# Substitutions in a minibinder against a DUF3168 domain-containing protein

The target was a DUF3168 domain-containing protein from Enterobacterales.

Target sequence: MILEAFTKYLESKGVGKIGKDLFCHYMPPKIPRGYLVMSPSDGIKIDSELKGYYQDIFPFMIRAESIGKVNQLSNVVMEHLSVRDIEINGVYFNLIQVITLPTIYPQNDGGSFEAGVVIEFSCYLK

Starting binder sequence: GEVNINDMMKALRQFAKEEKDEEFVFYAEQLLAFAQEIVKEAKSLEEADRIMNEVLEYFRKGMPDFYKSLMEMYRRLN

Predicted starting complex, target first:
């Protein structure tokens, strides 16, 4: 529920509407503009000694019709991607912080442009 | 089986009510919201059905347990 809680936080800040232009795990390729919260490719690491504590990354994707629009959306959303001490749906994030600038990716199969941001987090689940 | 978007929305609503796994509920609600947007924006029901089936294929590959449970609900209601 860690990715899902962060996605709900972003919706609460007005970044987007879940299922319309804000997605968790999977964003349909035909959506021309939106945001995607992802887990690291190997999954979120488990600490065998600190049960309920997690520290890892969220890849975050921004999609739009042009590179200029991607840059515009990146600038607007970046202020919401670094926060401290928030609790959503039983997940307490003591830190979420952006650790990369937006990286523009090649045009996707749907003709849209995308940028990736890496977000580091630490949280407790109780 | 080829999925009808209107029947899938009914299945997603019922699935979200009955499902105990909060993660599955989250994705069912996300998919229902997406389906509602498709119905508003698609030029035809045939196009809406096609888009829904493409998205469900992503879930079949990426979240097979969710997909299996959702399709069991779909079959139960239809």
């Amino acid at each position: 529920m860690i990715l899902e809680a962060f996605t709900k936080y972003l919706e609460s800040k007005g970044v987007g509407k879940i299922g319309k232009d804000l997605f968790c795990h999977y964003m349909p390729p035909k959506i021309p503009r939106g945001y995607l919260v992802m887990s690291p490719s190997d999954g979120i690491k488990i600490d065998s000694e600190l049960k309920g504590y997690y520290q890892d990354i969220f890849p975050f994707m921004i999609r739009a019709e042009s590179i200029g629009k991607v840059n515009q959306l990146s600038n607007v959303v970046m202020e919401h991607l670094s926060v401290r001490d928030i609790e959503i749906n039983g997940v307490y994030f003591n830190l979420i912080q952006v650790i990369t600038l937006p990286t523009i990716y090649p045009q996707n199969d749907g003709g849209s442009f995308e940028a990736g941001v890496v977000i580091e987090f630490s949280c407790y689940l109780k | 089986g080829e999925v009808n978007i209107n029947d899938m929305m009914k299945a997603l609503r019922q699935f979200a009510k009955e499902e105990k796994d909060e993660e599955f509920v989250f994705y069912a609600e996300q998919l229902l919201a997406f389906a509602q947007e498709i119905v508003k924006e698609a030029k035809s029901l045939e196009e809406a059905d096609r888009i829904m089936n493409e998205v469900l294929e992503y879930f079949r590959k990426g979240m097979p347990d969710f997909y299996k449970s959702l399709m069991e609900m779909y079959r139960r209601l239809n």

All structures and binding effects described here were computed, not measured, and experiments might show otherwise.

## E54D

The E54D substitution left predicted affinity essentially unchanged. In the starting design, Glu54 on binder helix 3 formed a salt bridge with target Lys30. Aspartate kept the charge on a side chain one carbon shorter and made no persistent contact, which suggested that this bridge contributed little. The starting design remained the current lead.

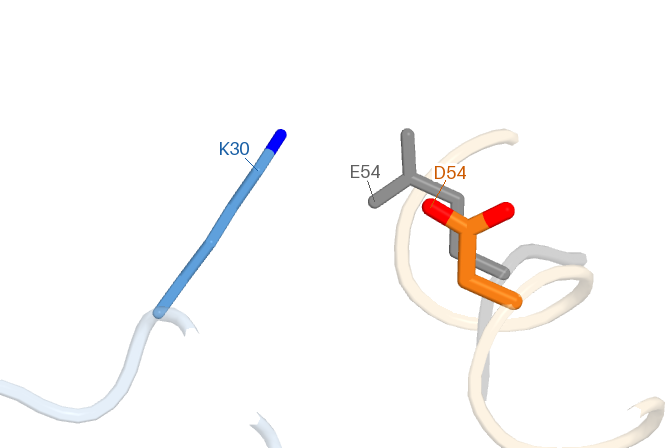
E54D beside target Lys30, with the old side chain in gray, the new one in orange and the target in blue. Throughout, dashed lines are the polar contacts of just the one model drawn; the text goes by what most predictions agree on, which may be fewer bonds.

## A33N/F59Y

Predicted affinity rose with A33N/F59Y. On binder helix 2, Ala33 had rested against target Gly19; asparagine kept that contact and added a hydrogen bond to the backbone of target Ile18. Position 59 on helix 3 only grazed target Tyr26 as either phenylalanine or tyrosine, and binder Val55 lost its packing on the same residue. The new hydrogen bond was a plausible source of the gain, although neither substitution was tested alone. Both were carried forward.

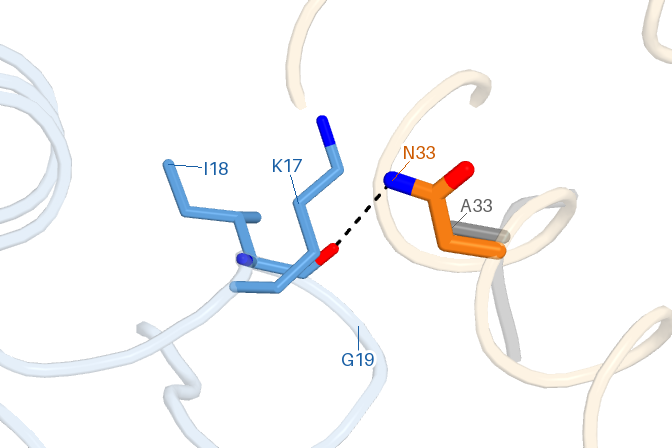
A33N with target Lys17, Ile18 and Gly19.

## Y27Q/E37T

The Y27Q/E37T design underperformed the current lead in silico. Tyr27 on binder helix 2 had hydrogen-bonded to target Glu4 and packed against Glu4, Cys24 and His25, whereas glutamine only brushed the latter two. Farther along the helix, the shorter Thr37 gave up most of the contact that Glu37 had made with target Lys20. Reduced packing at either site could have explained the decline, and the pair was dropped.

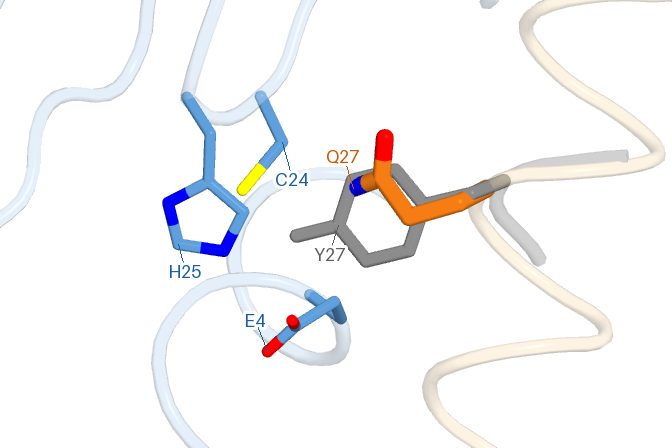
Y27Q with target Glu4, Cys24 and His25.

## E22D/F26D

With E22D/F26D, predicted affinity fell sharply. Phe26 on binder helix 2 had nestled among target Glu4, Thr7, Lys8, Ile18 and Cys24, while binder Glu22, a turn earlier, hardly reached target Met1. The variant could not be placed reliably on the target and was discarded. Exchanging a well-packed ring for a small charged group seemed the likelier cause, but the two effects were not separated.

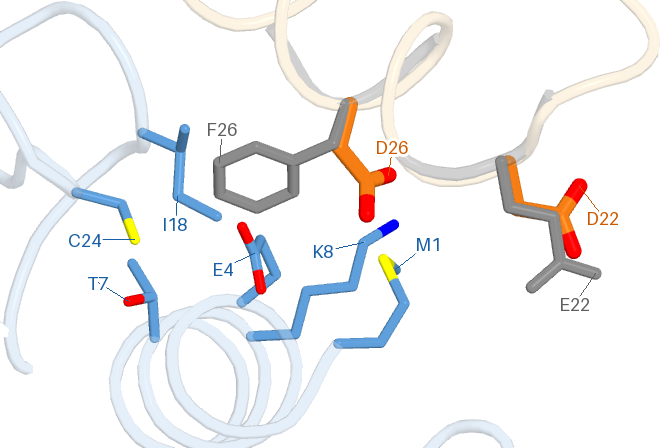
E22D/F26D laid onto the earlier design's pose, with target Met1, Glu4, Thr7, Lys8, Ile18 and Cys24.

## F26E

On its own, F26E caused a large fall in predicted affinity and was not kept. No dependable binding arrangement emerged once the binder's ring was gone. Although the target pocket included Lys8, a carboxylate there would probably have paid to shed water beside Ile18 and Cys24, and would also have approached the like charge of Glu4.

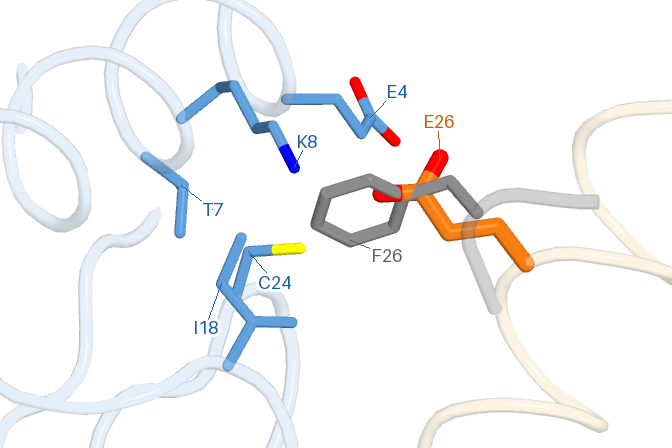
F26E among target Glu4, Thr7, Lys8, Ile18 and Cys24.

## F26Q/Y58L

F26Q/Y58L underperformed the current lead by a wide margin in silico and was set aside. It removed two binder rings, Phe26 from its pocket and Tyr58 on helix 3 from its contact with target Tyr26, and left the modelled complex uncertain. The result was consistent with a neutral polar side chain also suiting the pocket poorly, though Leu58 may have shared responsibility.

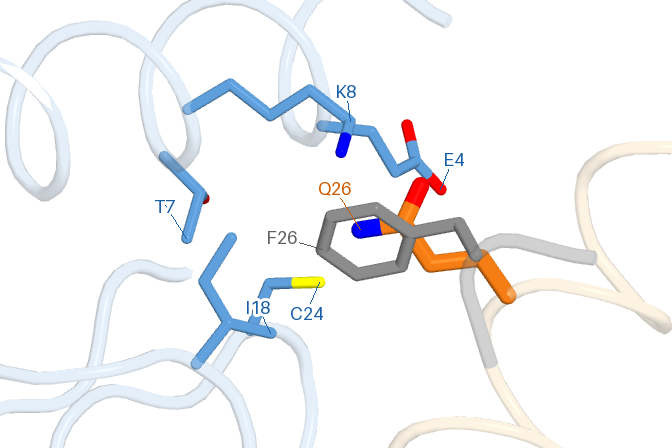
F26Q with target Glu4, Thr7, Lys8, Ile18 and Cys24.

## Q30W

Predicted affinity fell steeply with Q30W. Gln30 on binder helix 2 had served two roles, packing against target Ile18 and Phe23 and hydrogen-bonding to the backbone of target Cys24. The tryptophan design had no well-defined bound position. Its rigid indole was probably too bulky for the site and unable to reproduce the amide's bonding geometry, so glutamine was retained.

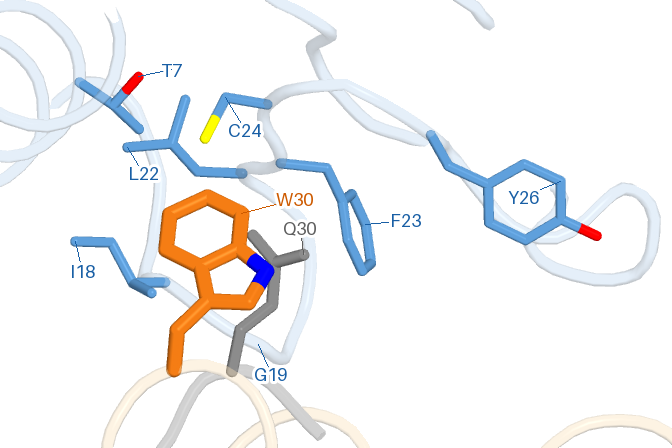
Q30W with nearby target residues, including Ile18, Phe23 and Cys24.

## F26M/Q30A

Combining F26M with Q30A produced a design that greatly underperformed in silico. Its placement on the target was too uncertain to assign contacts. Methionine preserved hydrophobicity at binder position 26 but lacked the flat ring, and alanine at position 30 had no amide to offer the backbone of target Cys24. Either loss might have been sufficient, and the current lead stood.

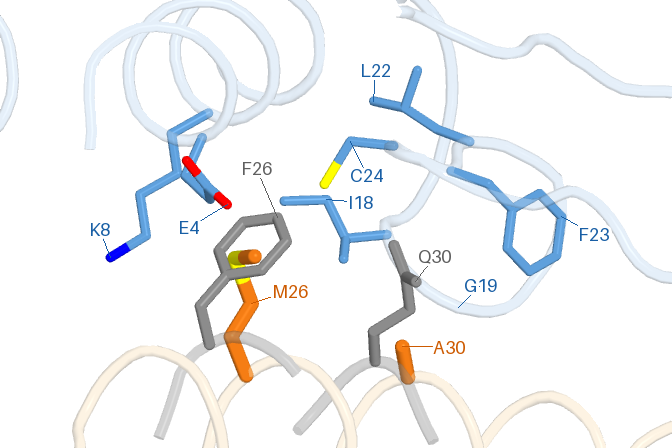
F26M/Q30A with target residues including Glu4, Lys8, Ile18, Phe23 and Cys24.

## I51T

I51T made no appreciable difference to predicted affinity. Ile51 on binder helix 3 had packed against target Lys30, which the smaller, more polar threonine only skimmed. Binder Val55 also lost its contact with target Pro28. These contacts appeared to be dispensable, but the substitution offered no advantage and was not adopted.

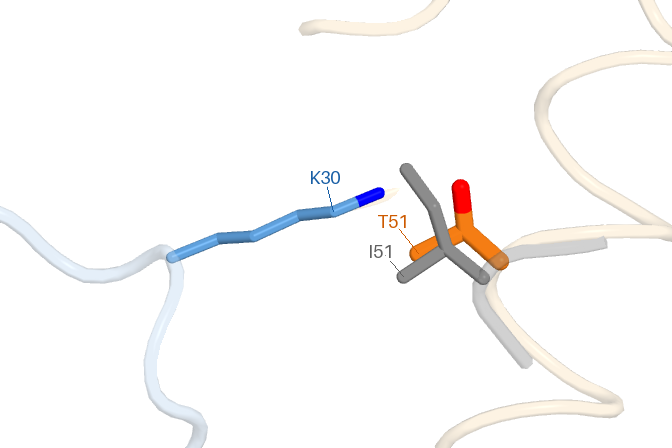
I51T beside target Lys30.

## F26Y

The F26Y substitution sent predicted affinity far below that of the current lead and was rejected. Tyrosine added only a hydroxyl to the binder's ring, yet no reliable complex was obtained. The fit of phenylalanine among target Glu4, Thr7, Lys8, Ile18 and Cys24 may have left neither room nor a suitable bonding partner for a polar atom at the ring's tip.

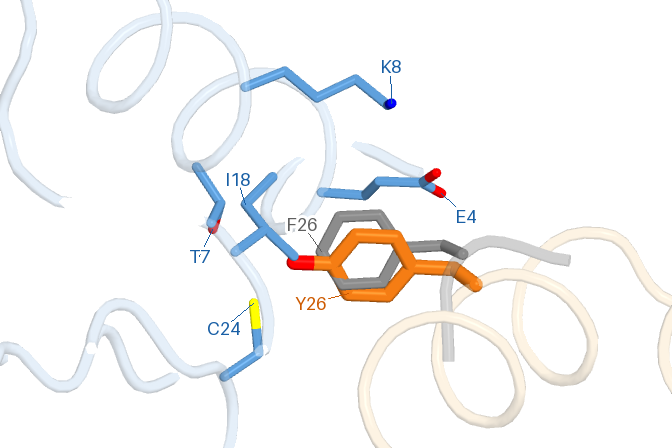
F26Y among target Glu4, Thr7, Lys8, Ile18 and Cys24.

## Y58E

The Y58E design outperformed the current lead in silico and replaced it. Glutamate at this helix 3 position still packed against target Tyr26, as tyrosine had. Elsewhere, binder Glu23 gained packing on target Glu4, and binder Val55 regained contact with target Tyr26. A slimmer, flexible side chain may have let the helices settle more favorably, although the contacts at position 58 did not themselves explain the gain.

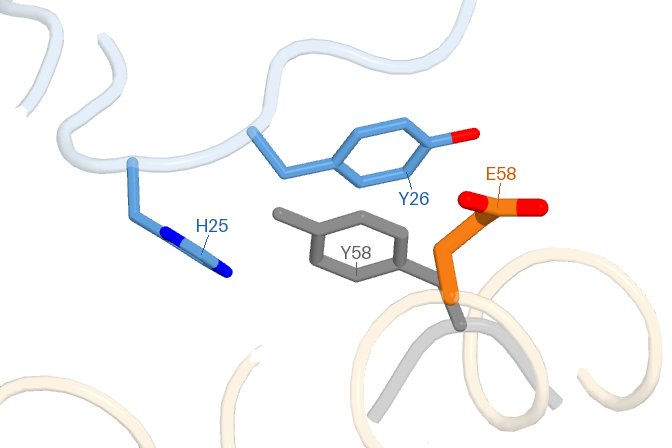
Y58E with target His25 and Tyr26.

## F26V

A steep fall in predicted affinity followed F26V. The binder no longer adopted a credible position on the target. Valine was hydrophobic, but its short, branched side chain probably could not span the pocket from target Glu4 to Ile18 and Cys24, and it is also less suited to a helix. Phe26 was kept.

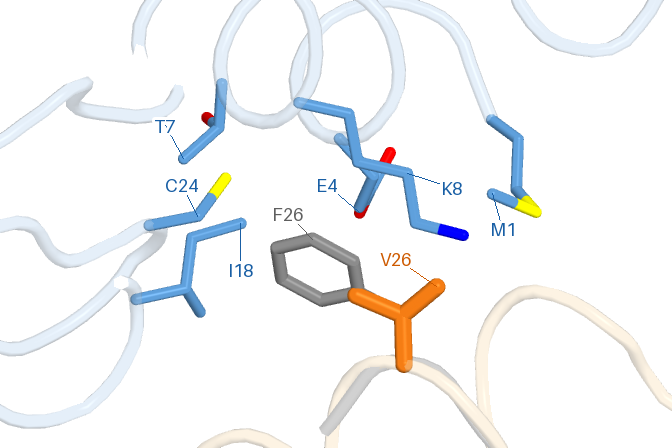
F26V laid onto the earlier design's pose, with target Met1, Glu4, Thr7, Lys8, Ile18 and Cys24.

## E58W

Predicted affinity fell with E58W. Tryptophan reached target His25 as well as Tyr26, and hydrogen bonds appeared from binder Glu23 to the target Met1 backbone and from binder Tyr27 to target His25. However, binder Glu23, Val55 and Met63 lost their packing on target Glu4, Tyr26 and His25, respectively. The large ring seemed to gain contact at the expense of other residues, and Glu58 stayed.

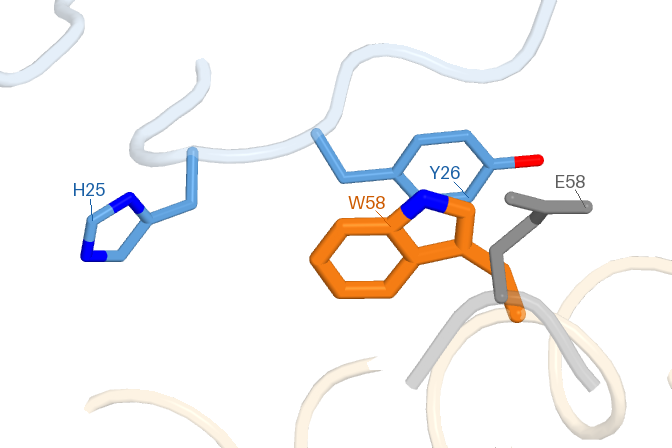
E58W with target His25 and Tyr26.

## Y27L/D65G

Y27L/D65G outperformed the current lead in silico. Binder Leu27 kept only the packing on target His25, giving up tyrosine's contacts with target Glu4 and Cys24, including the hydrogen bond to Glu4. Position 65 on binder helix 4 had no lasting target contact before or after.

The surrounding interface shifted as well. Binder Gln30 gained a hydrogen bond to the backbone of target Tyr26, and the backbone of binder Glu58 bonded to that same residue. Binder Glu23 moved from target Met1 and Glu4 to His25, while binder Phe26 lost contact with target Lys8. The new bonds may have outweighed the losses, but neither substitution could be credited alone. Both were carried forward.

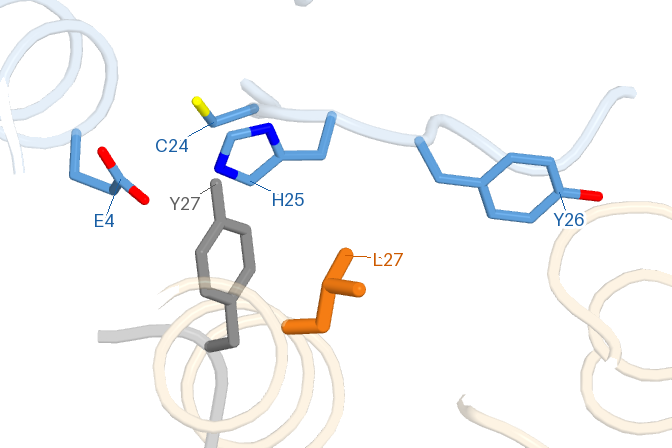
Y27L with target Glu4, Cys24, His25 and Tyr26.

## N33W/E54Y

The N33W/E54Y pair underperformed severely in silico and was abandoned. Binder Asn33 had hydrogen-bonded to the target Ile18 backbone, and binder Glu54 had both packed against target Lys30 and formed a salt bridge with it. With aromatic residues at both sites, the bound arrangement was unresolved. The earlier tolerance of E54D pointed toward position 33, although a bulky Tyr54 could also have interfered.

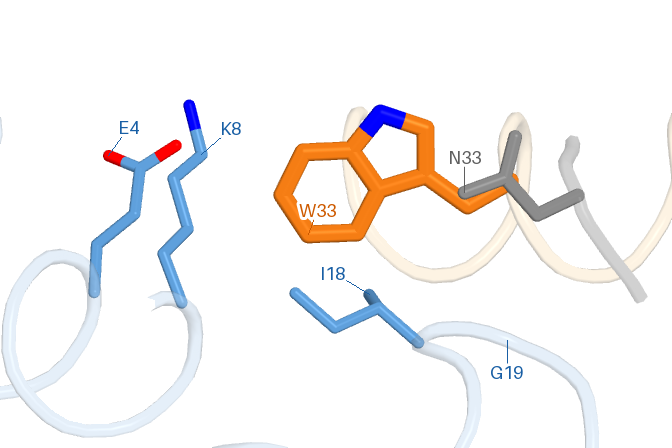
N33W with target Glu4, Lys8, Ile18 and Gly19.

## F34L

With F34L, predicted affinity rose, and this design became the current lead. Phe34 on binder helix 2 had lain against target Gly19 and Ile31. Leucine touched only Ile31, and binder Val55 lost its packing on target Pro28. The contacts did not account for the improvement; possibly a smaller, helix-favoring side chain met the hydrophobic target Ile31 with less strain.

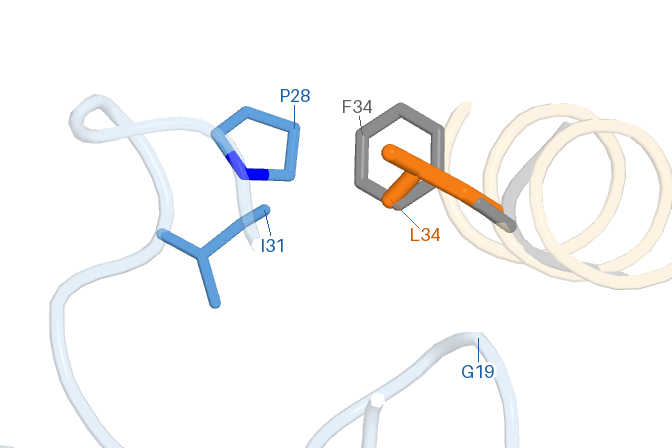
F34L with target Gly19, Pro28 and Ile31.

## Q30W in the Leu34 background

Introduced into the current lead, Q30W again caused predicted affinity to fall sharply. Binder Gln30 by then bonded to the backbones of both target Cys24 and Tyr26 while packing on Ile18 and Phe23. Tryptophan once more yielded no trustworthy complex and was not retained. The same result in two backgrounds supported a need for a slender hydrogen-bonding side chain here.

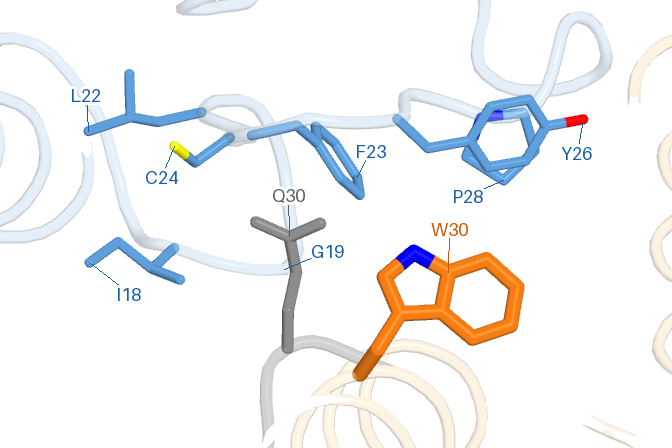
Q30W laid onto the earlier design's pose, with target residues including Ile18, Phe23, Cys24 and Tyr26.

## F26N

F26N heavily underperformed the current lead in silico and was discarded. Binder Phe26 had contacted target Glu4, Thr7, Lys8, Ile18 and Cys24, whereas asparagine lay against only Glu4 and His25. Binder Gln30 picked up packing on target Cys24, which evidently did not compensate. As with the other replacements at position 26, the likely problem was the loss of a closely fitting nonpolar ring.

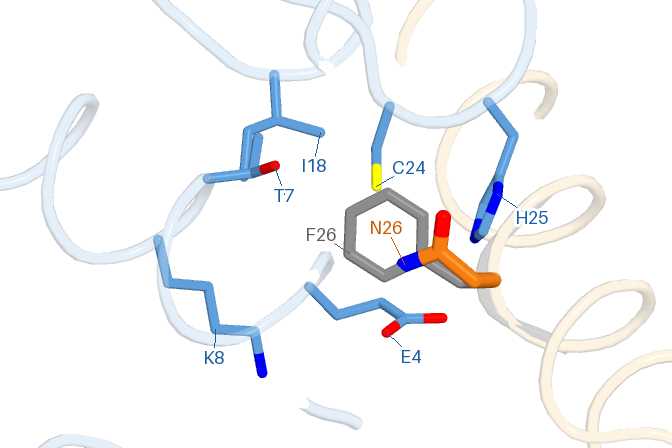
F26N with target Glu4, Thr7, Lys8, Ile18, Cys24 and His25.

## E58I

E58I brought a large fall in predicted affinity and was not adopted. In the current lead, binder Glu58 packed along target Pro28, Pro29 and Lys30, hydrogen-bonded to the Lys30 backbone, and bonded through its own backbone to target Tyr26. Isoleucine kept only the proline contacts.

Binder Gln30 also lost its bond to target Tyr26, binder Leu34 its packing on target Ile31, and binder Glu37 its salt bridge with target Lys17. New packing of binder Asn33 on target Gly19 and a bond from the binder Gly62 backbone to target Tyr26 did not offset this. Glutamate's carboxylate probably helped hold the binder against this target loop in a way that a nonpolar side chain could not.

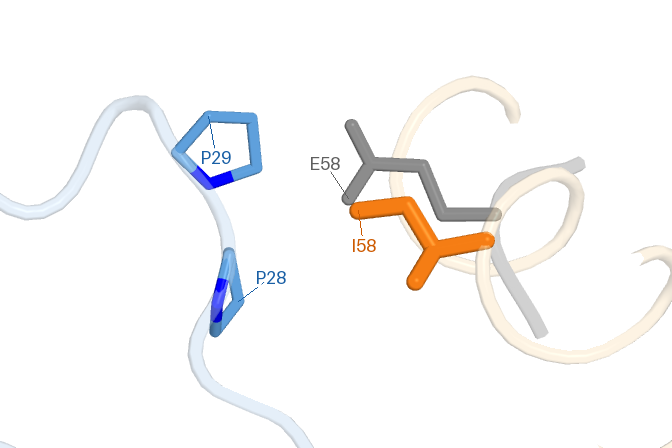
E58I with target Pro28 and Pro29, the old binder laid onto the new pose.

## A33N/F59Y/Y58E/Y27L/D65G/F34L

The best design overall was the one obtained with F34L, which carried all six retained substitutions. It far outperformed the starting design in silico, and its interface was predicted with confidence.

Final binder sequence: GEVNINDMMKALRQFAKEEKDEEFVFLAEQLLNLAQEIVKEAKSLEEADRIMNEVLEEYRKGMPGFYKSLMEMYRRLN

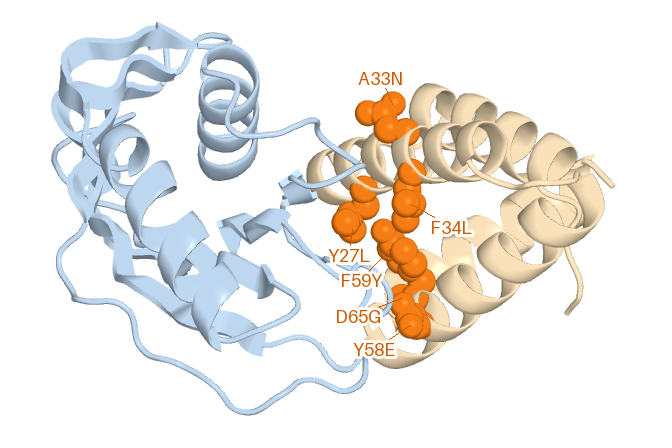
The whole final complex, with the target in pale blue, the binder in pale orange and side chains that differ from the start as orange spheres.

## What the predictions favored against this target

The predictions favored a binder anchored by Phe26 and Gln30 on helix 2. Position 26 called for phenylalanine in the pocket formed by target Glu4, Thr7, Lys8, Ile18 and Cys24. Position 30 called for glutamine, which could lie against target Ile18 and Phe23 while bonding to the backbone at Cys24 and Tyr26.

Around these anchors, moderately sized side chains fared best. Leucine was preferred to phenylalanine at binder position 34, against target Ile31. Binder Asn33, bonded to the target Ile18 backbone, and binder Leu27 each belonged to a favorable pair of substitutions. On helix 3, glutamate was the preferred residue at position 58, facing the target loop from Tyr26 to Lys30, with binder Tyr59 and Met63 packing on target Tyr26 nearby. Binder Glu37 and Glu54 formed salt bridges with target Lys17 and Lys30, respectively, though the latter bridge had been dispensable in the starting design.

The predictions argued against every tested replacement of binder Phe26, even tyrosine, against tryptophan at position 30, against tryptophan or isoleucine at position 58, and against aromatic residues at positions 33 and 54 together. Close fit and hydrogen bonds to the target backbone appeared to matter more for predicted affinity than added bulk.